Biochemist: The target is the JmjC domain of human lysine-specific demethylase 4B: VAQWNIGSLRTILDMVERECGTIIEGVNTPYLYFGMWKTTFAWHTEDMDLYSINYLHFGEPKSWYAIPPEHGKRLERLAIGFFPGSSQGCDAFLRHKMTLISPIILKKYGIPFSRITQEAGEFMITFPYGYHAGFNHGFNCAESTNFATLRWIDYGKVATQCTC

The starting design is a 64-residue minibinder: MLTITPDDPHFERIYDLLDDLSRAYRERGPDLSPAQLARDYGLKIPADATPEQIVAALRERAAR

Structure prediction before any mutation:
Amino acid sequence: VAQWNIGSLRTILDMVERECGTIIEGVNTPYLYFGMWKTTFAWHTEDMDLYSINYLHFGEPKSWYAIPPEHGKRLERLAIGFFPGSSQGCDAFLRHKMTLISPIILKKYGIPFSRITQEAGEFMITFPYGYHAGFNHGFNCAESTNFATLRWIDYGKVATQCTC
Amino acid sequence: MLTITPDDPHFERIYDLLDDLSRAYRERGPDLSPAQLARDYGLKIPADATPEQIVAALRERAAR
């Protein structure tokens, strides 16, 4: 019966421990997302600049753009330049998840990024202070959670917060 | 995009139902639409159900 096989099923947290080592208890809350055709998610890092892991359960693919953490400040400066009204209203307005910036603009300003297409059955991990954005190719369902390791702690200490 | 959080009173039941659908999808392959997969699993929804209708059906099933 399926219930007795729960221990043999890979969970998101089992995958995290396998790939990233010991995790810090108390920050893992799973969220369920249903993507729709042409829907996007704007540039952001996770709350407290935590790691995230995303498992695409079924449906059409999810495409991702990701900026290495060492270049995140460059994206922030670029966003302030393009959206100065938004930046004056909040010290961390990108956390509102409403700012779209195309890869063409990132290339123009020399901000390195990766593009990755996640298929159903695949995991995606984002790193602390790793800006990411993307879109869904169609209806899909994903499960996501934030997590922390000891390597996250310094990022958490200095993570900026939305003040509005 | 539709998000279900642990604050939903039926989150654990929805999670379990979704996990069953996820396994069925892997067994049946990507040829089935999510609406057809949900109908085959036993959700009472139209063949052309929207994502919102599928989520609502999951919540109704979870609530019993």

How does it sit on the target?

Structural biologist: It has a short strand and three helices, but no reliable placement on the target. All structures and binding effects here are computed, not measured, and come from a model that predicts each complex and assesses its interface.

Biochemist: What happens if the binder gets L to I at position 2 and Y to E at position 25?

Structural biologist: That design ranks lower than the start. It branches a strand side chain nearer the backbone and replaces a ring in the first helix with an acid. Neither design has a dependable pose, so contacts cannot explain the loss.

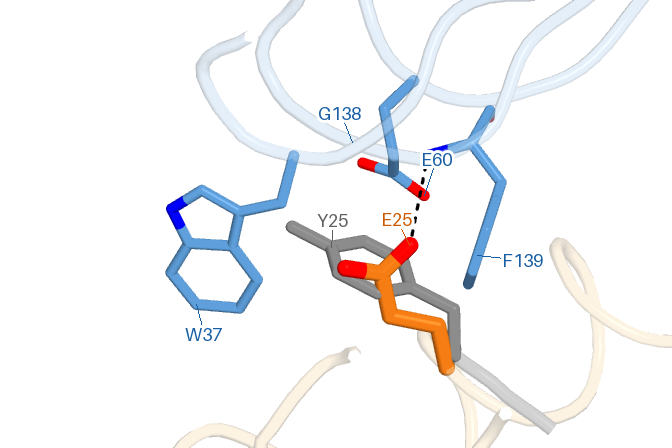
Y to E at binder position 25, overlaid near target W37, E60 and F139, with the old side chain gray, the new one orange and target residues blue. Throughout, dashed lines are the polar contacts of just the one model drawn; the discussion ignores those that don't recur across predictions.

Biochemist: And F to Y at position 11?

Structural biologist: The modelled interaction gets weaker than at the start. The first helix gains a hydroxyl, and placement remains uncertain.

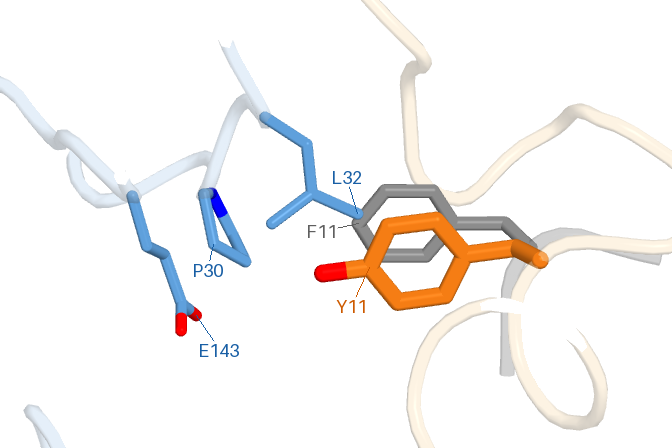
F to Y at position 11, with target P30, L32 and E143.

Biochemist: What about Y to F at position 25 with I to E at position 54?

Structural biologist: The pair is computed to be unfavorable. The first helix loses a hydroxyl and the third gains a charge, but neither effect is isolated, and no clear pose emerges.

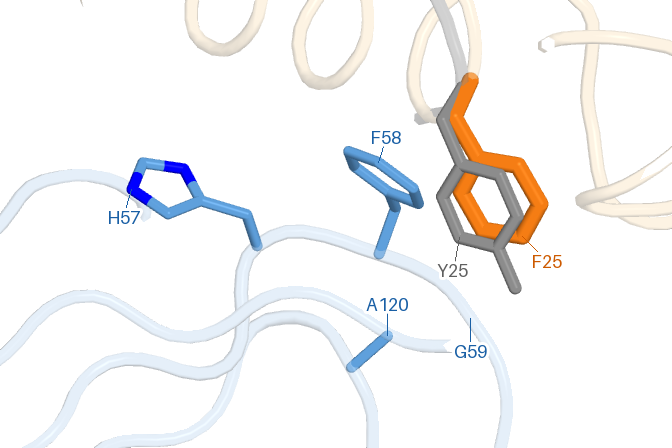
Y to F at position 25, with target H57, F58, G59 and A120.

Biochemist: And Y to R at position 25?

Structural biologist: It is expected to reduce affinity. A flexible, positive side chain in place of the ring leaves the pose unresolved.

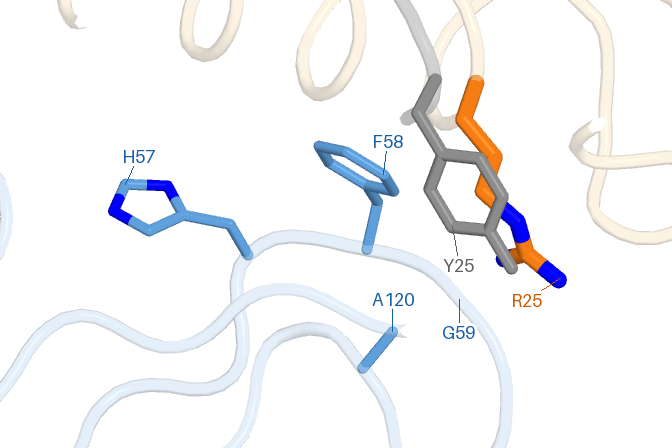
Y to R at position 25, with target H57, F58, G59 and A120.

Biochemist: How about R to M at position 23 with Y to F at position 25?

Structural biologist: This ranks below the start too. Both mutations make the first helix more hydrophobic, without giving it a definite site.

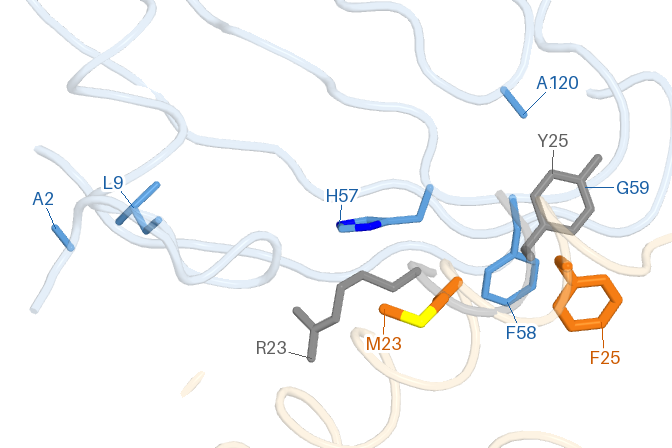
R to M at position 23 and Y to F at position 25, with target residues including L9, H57 and F58.

Biochemist: What does P to E at position 34 do?

Structural biologist: It weakens the modelled interaction. The second helix trades a rigid proline for an acid, with no trustworthy contacts to interpret.

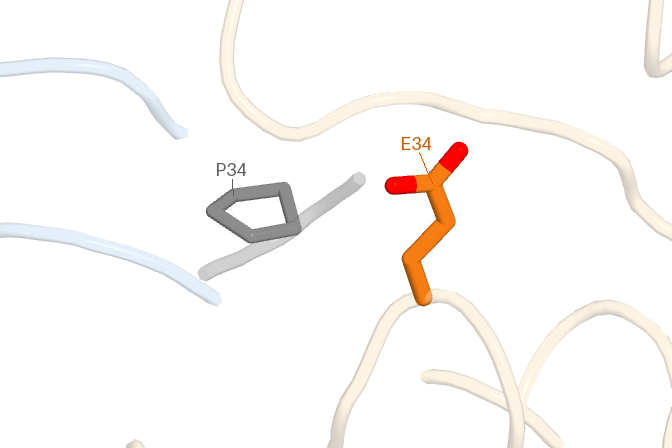
P to E at position 34, with the old binder laid onto the new pose.

Biochemist: And T to V at position 5?

Structural biologist: That is computed to be unfavorable. A methyl replaces a hydroxyl in the loop after the strand, and placement is still doubtful.

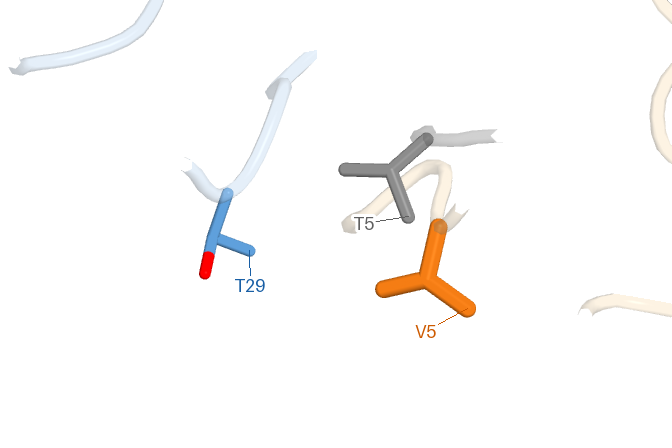
T to V at position 5, overlaid near target T29.

Biochemist: What about L to T at position 21?

Structural biologist: Predicted affinity falls. The first helix gets a smaller, more polar residue less suited to helices, though without a firm pose the cause is unknown.

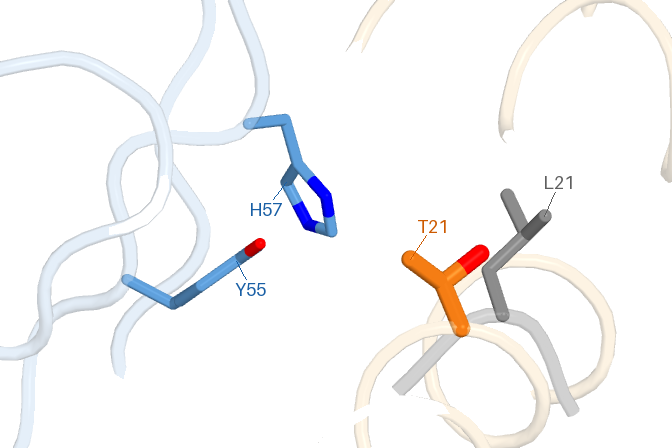
L to T at position 21, overlaid near target Y55 and H57.

Biochemist: And P to F at position 6 with L to Y at position 58?

Structural biologist: The design ranks lower. Aromatic rings in the loop and third helix bring no convincing pose, and the start remains the working design.

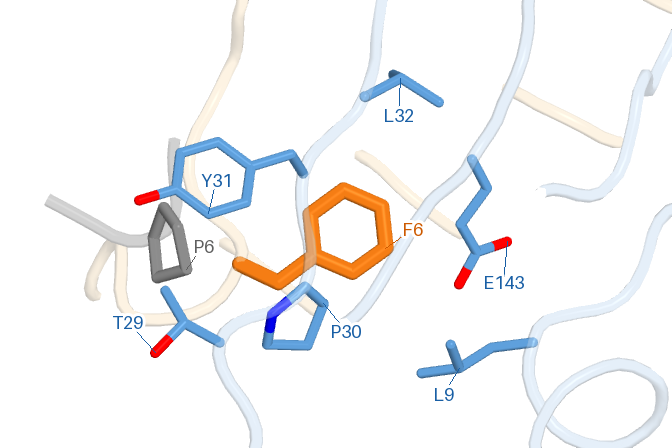
P to F at position 6, with target residues including T29, P30, Y31 and L32.

Biochemist: What comes of Y to R at position 15?

Structural biologist: The modelled interaction gets far stronger, and this becomes the working design. The binder now has a well-defined pose. From the first helix, R15 forms a salt bridge with target E143 and lies against target R10, P30 and L32. Arginine offers a charge that tyrosine lacks, on a long stem that can still pack. Pairing with the acid plausibly anchors the helix, despite the nearby positive charge of target R10.

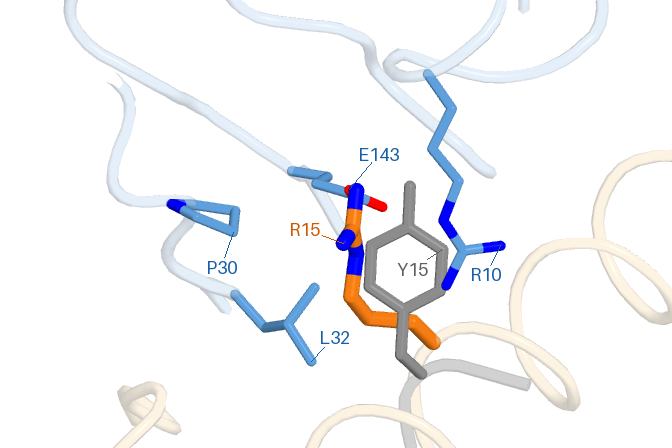
Y to R at position 15, with target R10, P30, L32 and E143.

Biochemist: On that design, what about L to V at position 18 with I to T at position 54?

Structural biologist: Together they are expected to enhance affinity, and both are kept. In the first helix, V18 retains leucine's contacts with target L32, H57 and C141 but gives up F34 and F58. In the third, T54 rests on target F139 as isoleucine does, and binder V55 joins it. Binder I4, I14 and R15 lose their packing against target L32. Smaller side chains may let the helices settle differently, but neither mutation can be credited alone.

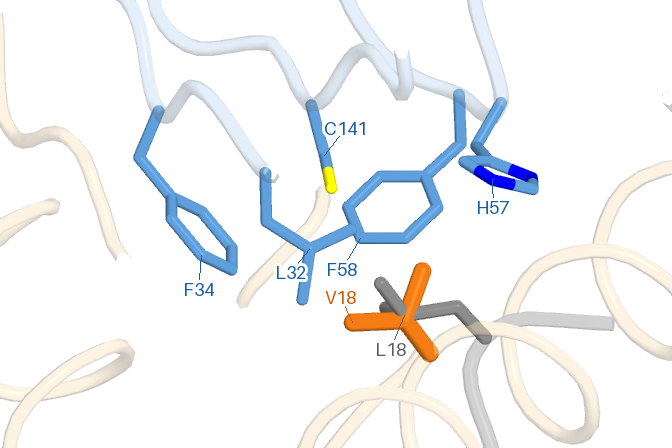
L to V at position 18, with target L32, F34, H57, F58 and C141.

Biochemist: And R to L at position 26?

Structural biologist: It ranks higher and joins the working design. Arginine in this first-helix position hydrogen bonds to target Y55, whereas leucine only grazes Y55 and G121. Binder I14 and R15 regain target L32, while R15 loses its packing against E143 but keeps the salt bridge. The benefit may come from that restored hydrophobic contact further along the helix.

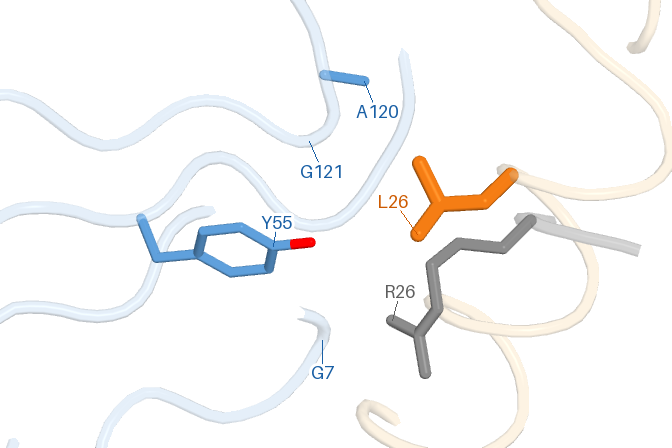
R to L at position 26, with target G7, Y55, A120 and G121.

Biochemist: How do L to Y at position 21 and S to T at position 22 fare?

Structural biologist: They are computed to be strongly unfavorable, and are dropped. In the first helix, Y21 meets target F58 just as leucine does. T22 keeps a hydrogen bond to target H57 and adds contact with Y55, but loses serine's bond to the H57 backbone. Binder I14, R15 and V18 all come off target L32, although R15 packs against E143 again. Extra bulk probably shifts the helix, and either mutation could be responsible.

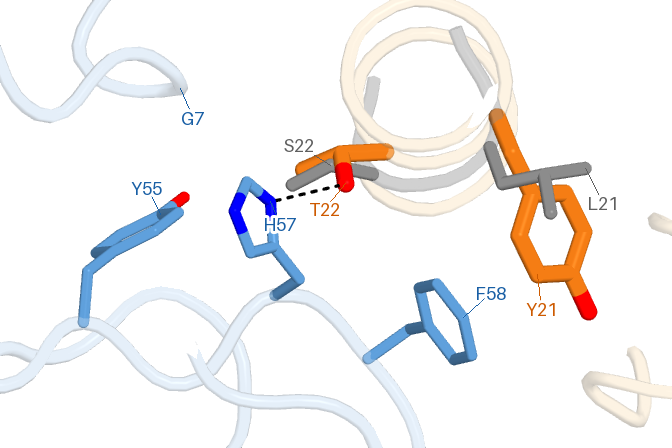
L to Y at position 21 and S to T at position 22, with target G7, Y55, H57 and F58.

Biochemist: What about D to R at position 40?

Structural biologist: It ranks below the working design. Neither residue at this second-helix position touches the target consistently. Binder L26 gains contact with target G121, while binder L37 leaves target F58, so the charge reversal may act indirectly.

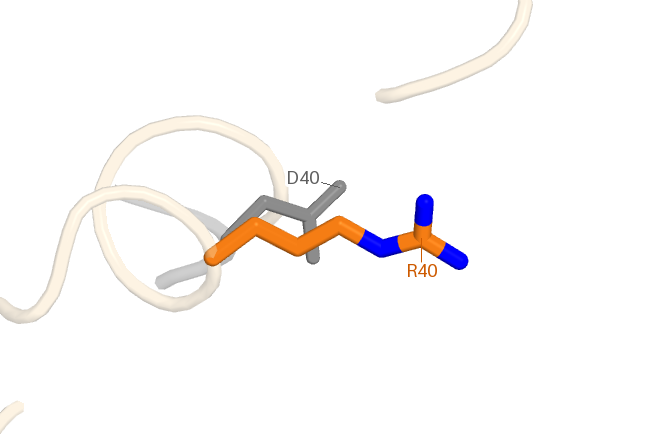
D to R at binder position 40.

Biochemist: And Y to H at position 25?

Structural biologist: That is expected to reduce affinity sharply, so tyrosine stays. Y25 lies against target F58, G59 and A120 and hydrogen bonds to the G59 backbone. With histidine, the whole binder's placement becomes uncertain. The shorter side chain presumably cannot supply both the packing and the bond.

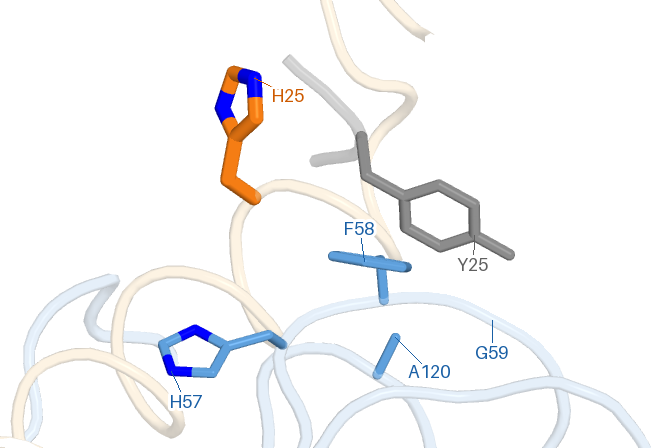
Y to H at position 25, overlaid near target H57, F58, G59 and A120.

Biochemist: What does T to E at position 3 do?

Structural biologist: The modelled interaction is essentially unchanged, and the mutation is not kept. On the strand, threonine contacts target Y33. Glutamate adds a hydrogen bond to it and reaches target Y31, but these extra contacts bring no evident advantage.

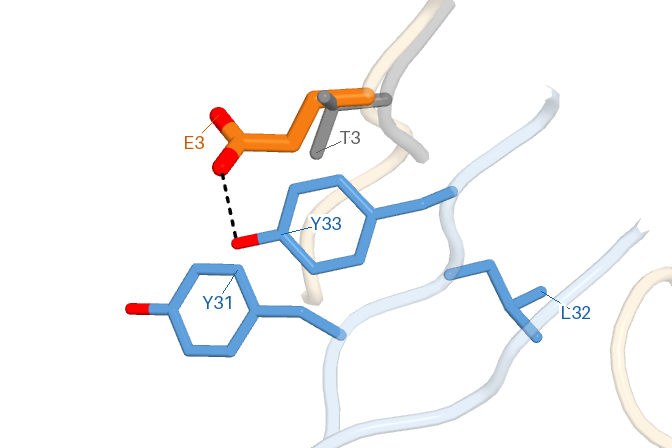
T to E at position 3, with target Y31, L32 and Y33.

Biochemist: And L to I at position 2 by itself?

Structural biologist: It ranks about level, so leucine stays. Both residues make a main-chain hydrogen bond with the backbone of target F34, and isoleucine also touches target M36. The backbone pairing seems to matter more than the choice between these side chains.

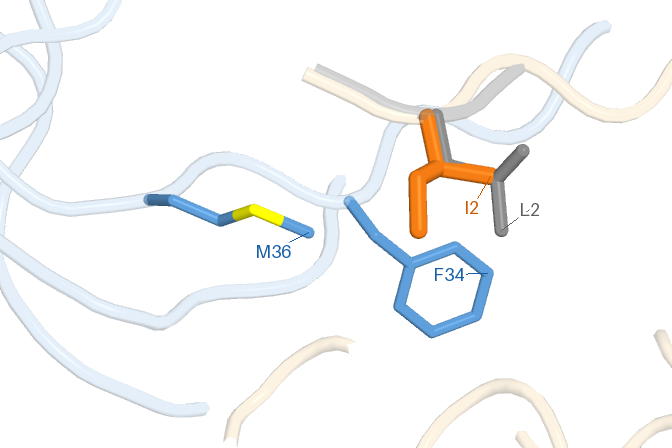
L to I at position 2, with target F34 and M36.

Biochemist: What about T to G at position 5?

Structural biologist: Expected affinity is about the same, and the working design stands. Threonine in this loop rests on target Y31, while glycine only brushes P30 and Y31, suggesting that this side chain contributes little in this pose.

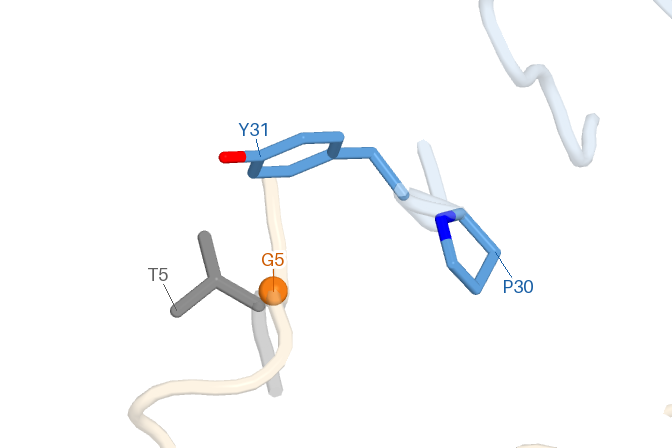
T to G at position 5, with target P30 and Y31.

Biochemist: Which design is best overall?

Structural biologist: The one carrying Y to R at position 15, L to V at position 18, R to L at position 26 and I to T at position 54. It ranks far above the start, with a confidently predicted interface.

Its sequence is: MLTITPDDPHFERIRDLVDDLSRAYLERGPDLSPAQLARDYGLKIPADATPEQTVAALRERAAR

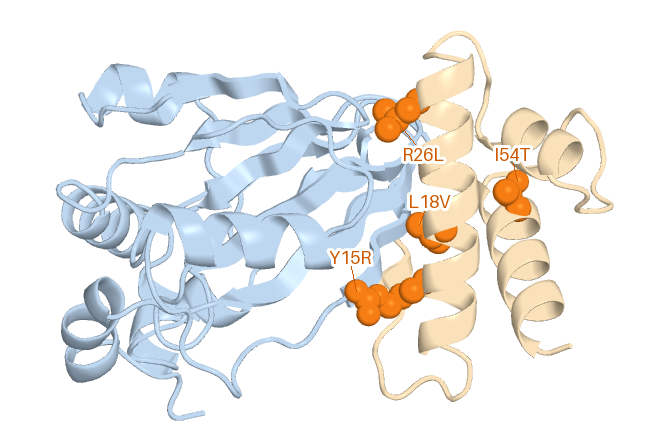
The final complex, with the target pale blue, the binder pale orange and side chains that differ from the start as orange spheres.

Biochemist: So what does this target want from a binder?

Structural biologist: The predictions favor a strand that pairs with the target's backbone, binder L2 with target F34 and binder I4 with target L32, beside a helix lying across the target's strands. On that helix, they favor arginine at 15 to meet target E143, and tyrosine at 25 to pack against target F58 and bond to the G59 backbone.

Hydrophobic residues supply most of the rest. Binder F11, I14 and V18 cover target L32, binder L21, P34 and L37 cover target F58, and the third helix meets target F34, M36 and F139. Small, polar serine at 22 fits against target H57, and leucine is preferred to arginine at 26.

The predictions argue against histidine at 25, enlarging 21 and 22 together, or reversing the charge at 40. The substitutions that add side-chain contacts at 2 and 3 offer no computed gain.